Shaping an antibody against a spider DUF4367 protein

Our target was a DUF4367 domain-containing protein from the spider Araneus ventricosus, possibly a single domain of it. The site lay near the C-terminus of this sequence, on helices and the loop between them. Every structure and binding effect you will meet here was computed, and none was measured.

The target sequence was: MDISIEKLNANNYSTWKEDDKVVLREKGSWRIITEEEKVPNKLSGIEGEEVRTYQKLLKDYNLRKDRAYSVIYLSSEKEYRLLIAGIEDPVKAWKILEDVM

The starting binder was this antibody Fv: VH: EVQLVESGGGLVQPGGSLRLSCAASGFTSSAPFMHWVRQAPGKGLEWVAYINLKNGRKSYADSVKGRFTISADTSKNTAYLQMNSLRAEDTAVYYCARNGNIYIPGFAYWGQGTLVTVSS VL: DIQMTQSPSSLSASVGDRVTITCRASQSIDILLAWYQQKPGKAPKLLIYSATTLQSGVPSRFSGSRSGTDFTLTISSLQPEDFATYYCQQYWPYPFTFGQGTKVEIK

Predicted complex (target, then binder):
Amino acid sequence: MDISIEKLNANNYSTWKEDDKVVLREKGSWRIITEEEKVPNKLSGIEGEEVRTYQKLLKDYNLRKDRAYSVIYLSSEKEYRLLIAGIEDPVKAWKILEDVM
Amino acid sequence: EVQLVESGGGLVQPGGSLRLSCAASGFTSSAPFMHWVRQAPGKGLEWVAYINLKNGRKSYADSVKGRFTISADTSKNTAYLQMNSLRAEDTAVYYCARNGNIYIPGFAYWGQGTLVTVSS
Amino acid sequence: DIQMTQSPSSLSASVGDRVTITCRASQSIDILLAWYQQKPGKAPKLLIYSATTLQSGVPSRFSGSRSGTDFTLTISSLQPEDFATYYCQQYWPYPFTFGQGTKVEIK
Repeated sequence: MDISIEKLNANNYSTWKEDDKVVLREKGSWRIITEEEKVPNKLSGIEGEEVRTYQKLLKDYNLRKDRAYSVIYLSSEKEYRLLIAGIEDPVKAWKILEDVM
Repeated sequence: EVQLVESGGGLVQPGGSLRLSCAASGFTSSAPFMHWVRQAPGKGLEWVAYINLKNGRKSYADSVKGRFTISADTSKNTAYLQMNSLRAEDTAVYYCARNGNIYIPGFAYWGQGTLVTVSS
Repeated sequence: DIQMTQSPSSLSASVGDRVTITCRASQSIDILLAWYQQKPGKAPKLLIYSATTLQSGVPSRFSGSRSGTDFTLTISSLQPEDFATYYCQQYWPYPFTFGQGTKVEIK
């Protein structure tokens, strides 16, 4: 359970990327990063139990999206944390690191 | 002291070519991106192209794609914009621009610009 | 491509006025927006990046805010040196795009 990965620095992007992908998969977040998993759709006209099911799915999705950002941020050295600081969308954060590295 | 200095602007006929240079000096940290931004007389700013100095990736605005080529010589800290098949609408002041470091994504540094006039 | 729609195109104001300039992105750009000031014959100057973060050396009377795809530059008390043209810019993804500019003139 104690997985140690080297934080993102100027020299290790290709190793870091593969390690971070593994951590993101363990958190159930990798398919959000690849955009294979989309935000749950709210269908019009739903009531009662259907609204609660939608809300539960949305809450779970948002939690895993927040976890994706946290994994990327906390697995980065300070310089790269500053680059992505304040970005809400972990997909954009991931792609920005890919563009810079 | 950080400086960006453009050169190579001038008067050219439609269909002609020019090569612009942007010499960078005084940078103490690696900023991986160099950009060209142009401004036609009395008009707004238009991004033209970038190059990532670390990995060589490039991108162009649609208005110049296929006609302009961005390149760099990292040993001279200089970026270039080769402009071919020039048109009247390419008339503008051309600025080079750069982020200050990897942590500041906006264009913190600008040259003073070089004028390109495309006219018969 | 992402279009940046900036308004107004121009405005007249007096020293001491509160000035607000808006910019709307045609798609989500998260916080990836910068504001620039440009005076005639000069290169643009970075004021704000990441939608709300002041660039070093920029006076605190400048501020940026965001609501979804709507972005605002505010000058809380206009000074004589603030009469200029202001541009917003999205800086990811490529191609980068600028708003058309807002000229702030003395009344």

Binder residues carry a VH or VL label and are numbered sequentially along each chain; residues without a label belong to the target. The site comprised E79, Y80, L82 and L83 in a helix, the loop from A85 to D89, the helical residues K92, K95, I96, E98, D99 and V100, and the terminal M101. The starting antibody could not be placed reliably on the target. Each mutant was built on, and compared with, the best design up to that point, which we will call the baseline.

1. Taken on its own, VH F107→A appeared to favor binding in the prediction. The antibody now had a defined pose, although the new alanine in CDR-H3 made no lasting contact with the target. Contacts therefore did not explain the gain; perhaps removing the bulky ring let the loop settle differently. This mutant became the baseline.

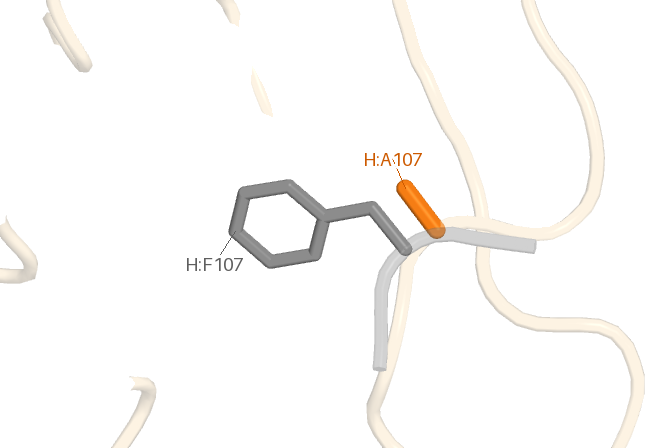
The VH F107→A substitution, with no target residue near enough to draw; in the close-ups, old side chains are gray, new ones orange and target residues blue. These views use one predicted model apiece and draw its polar contacts as dashes; some don't hold up in repeat predictions, and the text doesn't count them.

2. Introduced into this binder, VL W92→Y was a predicted setback for binding. The CDR-L3 tryptophan had rested against K92, K95 and I96 and hydrogen-bonded to D99. With tyrosine, the complex no longer had a reliable pose. Probably the smaller ring could not cover the same stretch of helix while placing its donor beside D99. We kept the tryptophan.

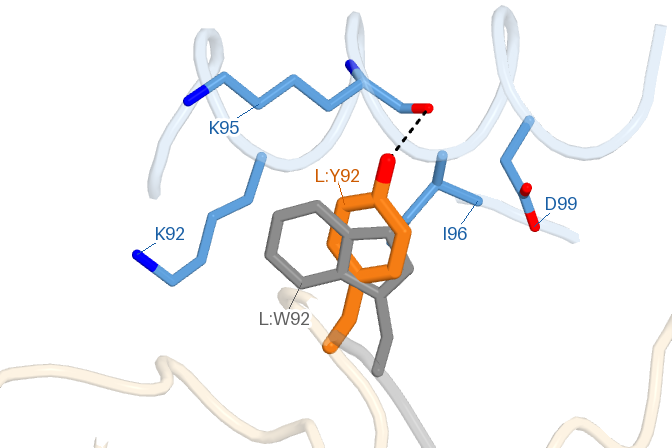
VL W92→Y, shown with target residues K92, K95, I96 and D99.

3. VH I102→L + VL F96→L was expected to raise affinity for the target. In CDR-H3, the leucine kept the isoleucine's contacts with E79, Y80 and V100 and also reached L83, which VH Y103 released. VL position 96, in CDR-L3, had no steady hold on the target before or after. Leucine's shape may have suited this largely nonpolar patch, but we could not divide the credit. Both substitutions went forward.

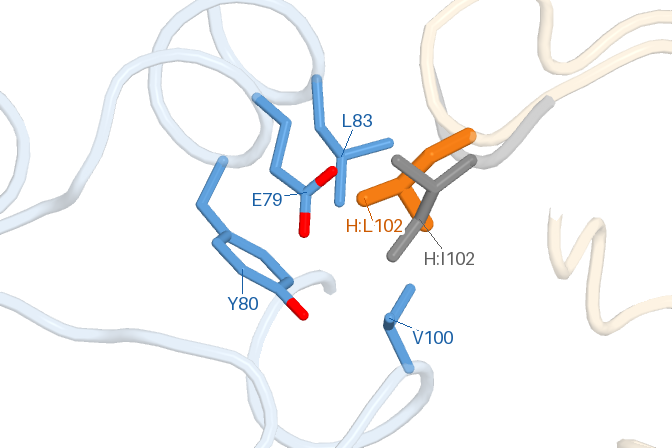
VH I102→L, shown with target residues E79, Y80, L83 and V100.

4. The VH N55→T + VL I31→V mutant was predicted to bind less tightly than the baseline. In CDR-H2, the asparagine had hydrogen-bonded to the D99 backbone and leaned on M101, whereas threonine only grazed M101. In CDR-L1, the shorter valine kept I87 but lost G86. Either loss could have mattered, and neither substitution was retained.

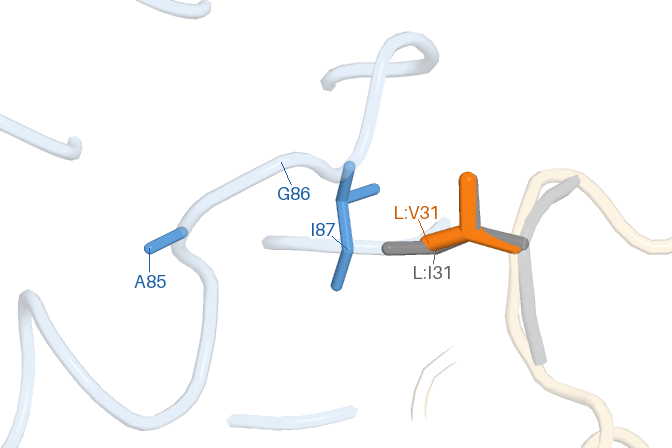
VL I31→V, shown with target residues A85, G86 and I87.

5. Introduced into the binder, VH Y103→D + VL I31→R gave a computed affinity that was roughly conserved. The CDR-H3 aspartate still touched L82 but lost the tyrosine's contact with E79, a plausible result of putting a short acid near another acid. The arginine gave up I87, stayed against G86, hydrogen-bonded to the backbone at A85 and G86, and formed a salt bridge with E88. Elsewhere, VH R57 gained contact with D99, VL D30 paired with K92, and VL L32 moved from I96 to G86. Gains and losses may have cancelled, and the baseline stood.

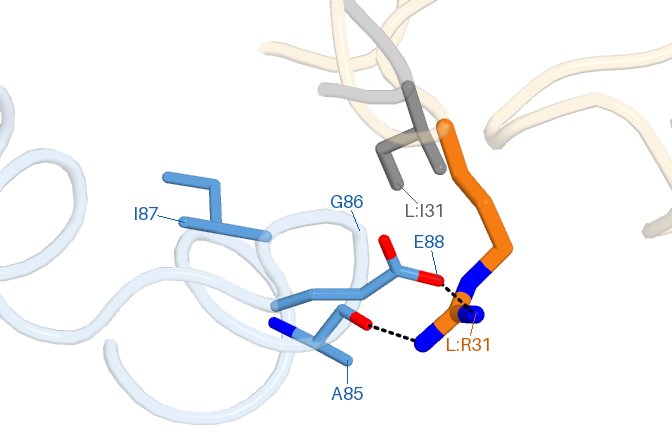
VL I31→R, shown with target residues A85, G86, I87 and E88.

6. By itself, VL D30→K appeared to disfavor binding strongly in the model. This CDR-L1 aspartate had nestled against I87, E88 and K92 and hydrogen-bonded to the backbone of E88 and D89. Because it sat near the like charge of E88, you might have expected lysine to help, yet no dependable pose remained. The likely reason was that a carboxylate accepts hydrogen bonds from backbone amides, which lysine's amino group cannot do. The aspartate stayed.

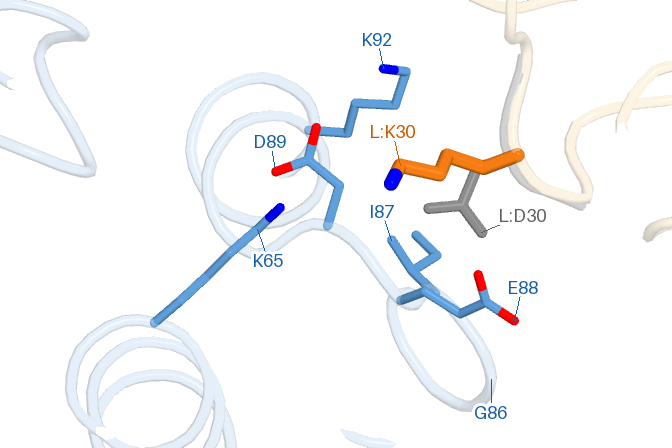
VL D30→K, laid onto the earlier design's pose, with target residues K65, G86, I87, E88, D89 and K92.

7. In this binder, VL S28→I was a predicted step back for binding. The CDR-L1 serine had only brushed K92, and the isoleucine hydrogen-bonded to it through its own backbone. Meanwhile VL D30 gained a salt bridge with K92 but lost its packing on E88 and its bonds to the E88 and D89 backbone. That looked like a poor trade, suggesting that the hold on the loop was worth more than the charge pair. We kept the serine.

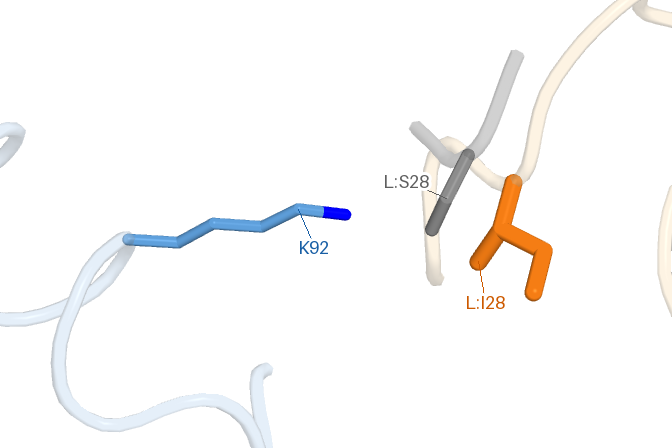
VL S28→I, shown with target residue K92.

8. VL D30→V was expected to lower affinity sharply. Valine removed the negative charge near E88 and might have packed against I87, but its side chain could not reproduce the aspartate's hydrogen bonds to the loop backbone. The antibody again could not be positioned with confidence, and the baseline was unchanged.

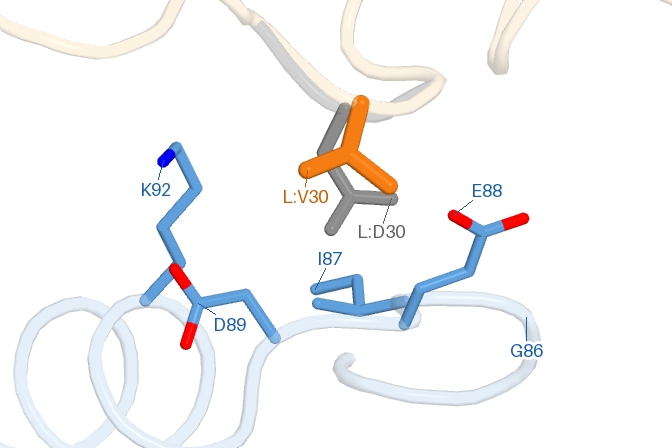
VL D30→V, laid onto the earlier design's pose, with target residues G86, I87, E88, D89 and K92.

9. The VL D30→T mutant was predicted to bind far less tightly than the baseline. Threonine was small and polar, yet it too left the pose unresolved. A hydroxyl apparently could not replace the carboxylate against the E88 and D89 backbone. With positive, nonpolar and neutral polar replacements all faring alike, the position seemed to need aspartate's particular charge and geometry, so we retained it.

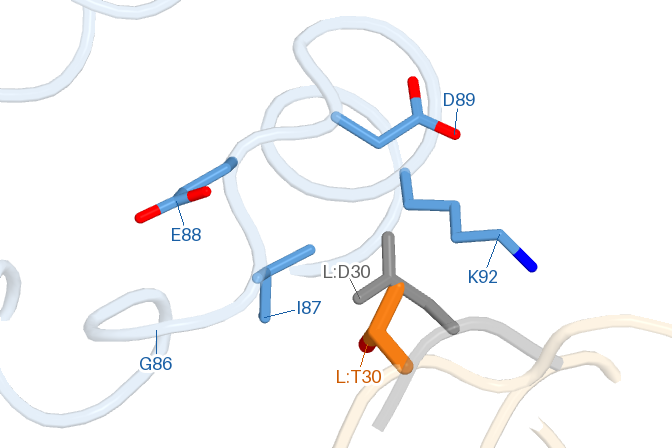
VL D30→T, shown with target residues G86, I87, E88, D89 and K92.

10. With VH R57→H + VH Y103→V, the modelled affinity was compromised. The long CDR-H2 arginine had lain against E98 and hydrogen-bonded to its backbone, while the shorter histidine made no persistent contact. Valine kept L82 but lost E79, and VH L102 slipped off L83. Lost reach was a reasonable explanation, though we could not blame either substitution alone. Both were dropped.

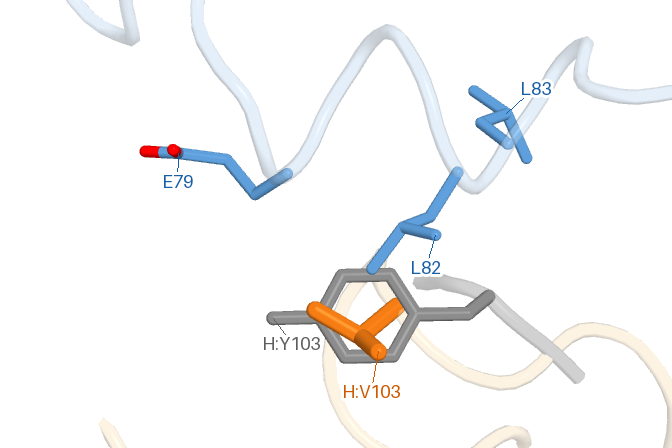
VH Y103→V, shown with target residues E79, L82 and L83.

11. On its own, VH P105→L appeared to favor binding in the prediction. The CDR-H3 proline had made no steady contact, but leucine reached L83. VH Y103 also regained L83 as VH L102 let go of it. Covering that hydrophobic side chain more fully probably helped, and removing proline's backbone constraint may have contributed. This became the new baseline.

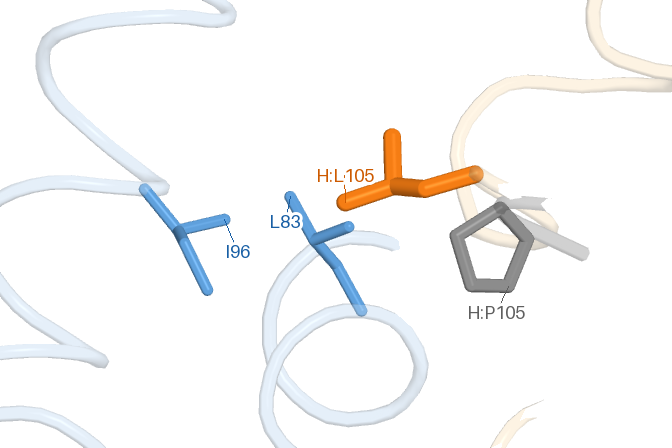
VH P105→L, shown with target residues L83 and I96.

12. Introduced together, VH F33→Y + VH L102→I was a roughly neutral change for predicted binding. The CDR-H1 tyrosine preserved the phenylalanine's packing on D99 and V100 and added hydrogen bonds to D99 and the V100 backbone. The isoleucine held E79 and Y80 and picked up V100, while VH N52 gained a bond to the V100 backbone. These extra contacts brought no clear benefit, perhaps because polar groups must shed water to make them. We stayed with the baseline.

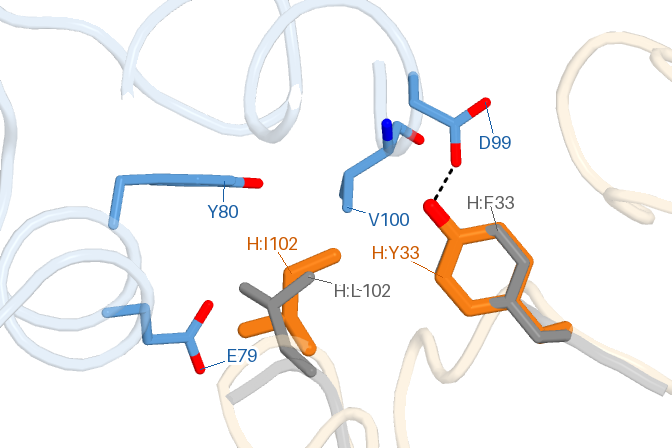
VH L102→I + VH F33→Y, shown with target residues E79, Y80, D99 and V100.

13. VH G106→A was expected to raise affinity. Neither residue held a contact with the target, but the neighboring VH L105 now also packed against I96. Alanine permits fewer backbone conformations than glycine, so it may have steadied CDR-H3 and positioned that leucine. We carried the alanine forward.

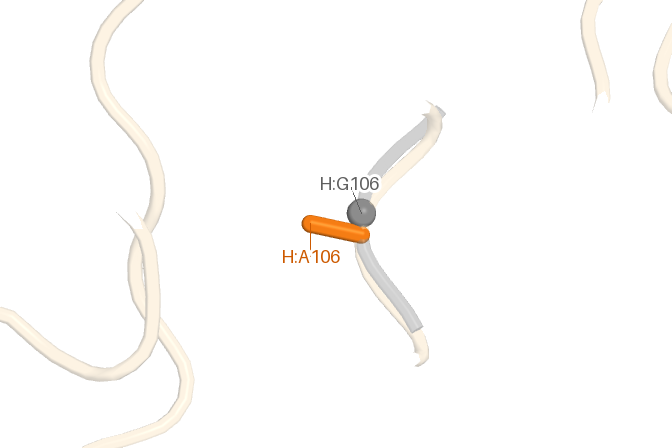
VH G106→A, with no target residue near enough to draw.

14. The VH R57→K mutant was predicted to bind about as tightly as the baseline. Arginine had hydrogen-bonded to the backbone of E98 and D99, and lysine retained only the link to E98. A long, positive donor seemed sufficient here, consistent with the lost contact seen for histidine. With nothing gained, we kept the arginine.

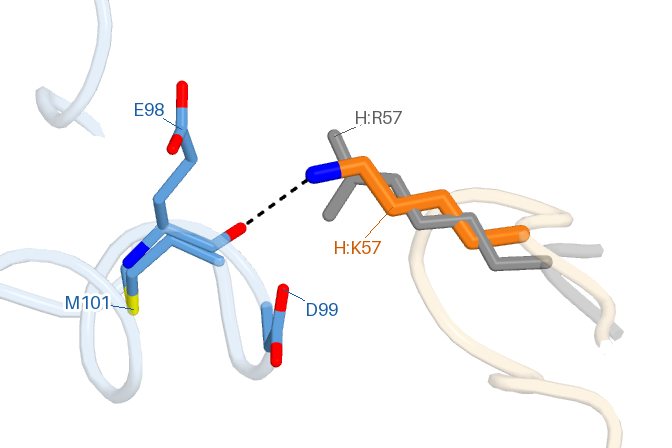
VH R57→K, shown with target residues E98, D99 and M101.

15. Introduced into the binder, VH Y50→H + VH N55→S gave an improved predicted affinity. In CDR-H2, the tyrosine's hydrogen bond to D99 and the asparagine's bond to its backbone both disappeared. Histidine had no stable contact, and serine merely skimmed M101. VH L102 did regain V100, so smaller residues may have allowed closer seating, but the contacts did not fully explain the result. Both substitutions were kept.

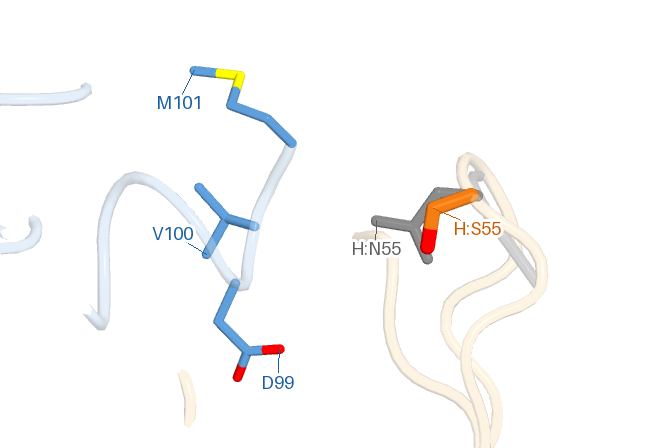
VH N55→S, shown with target residues D99, V100 and M101.

That last mutant was the best overall, with a confidently modelled interface and far better predicted binding than the start. It carried VH Y50→H + VH N55→S + VH I102→L + VH P105→L + VH G106→A + VH F107→A + VL F96→L.

Its sequence was: VH: EVQLVESGGGLVQPGGSLRLSCAASGFTSSAPFMHWVRQAPGKGLEWVAHINLKSGRKSYADSVKGRFTISADTSKNTAYLQMNSLRAEDTAVYYCARNGNLYILAAAYWGQGTLVTVSS VL: DIQMTQSPSSLSASVGDRVTITCRASQSIDILLAWYQQKPGKAPKLLIYSATTLQSGVPSRFSGSRSGTDFTLTISSLQPEDFATYYCQQYWPYPLTFGQGTKVEIK

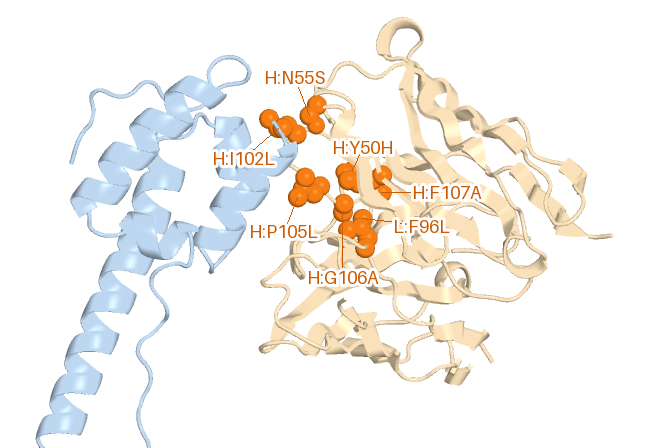
The whole final complex, with the target pale blue, the binder pale orange and side chains that differ from the start as orange spheres.

So what did this target want? The predictions favored aspartate at VL 30 against the E88 and D89 backbone, and tryptophan at VL 92 across K92, K95 and I96, bonding to D99. Around them, nonpolar VL I31 and VL L32 covered G86, I87 and I96, and framework VL R66 paired with E88.

On the other chain, they favored hydrophobic and aromatic side chains, VH L102, VH Y103 and VH L105, over E79, Y80, L82, L83 and V100, supported by alanines at VH 106 and 107. VH P32 and VH F33 covered V100, VH N52 and VL Y94 bonded to D99, and VH 57 suited a long, positive donor toward the E98 backbone.

The predictions argued against replacing VL D30, pulling it off the loop backbone, or shrinking VL W92. Nor did they reward hydrogen bonds for their own sake: adding some around D99 left modelled binding about the same, and the final gain came as others were removed.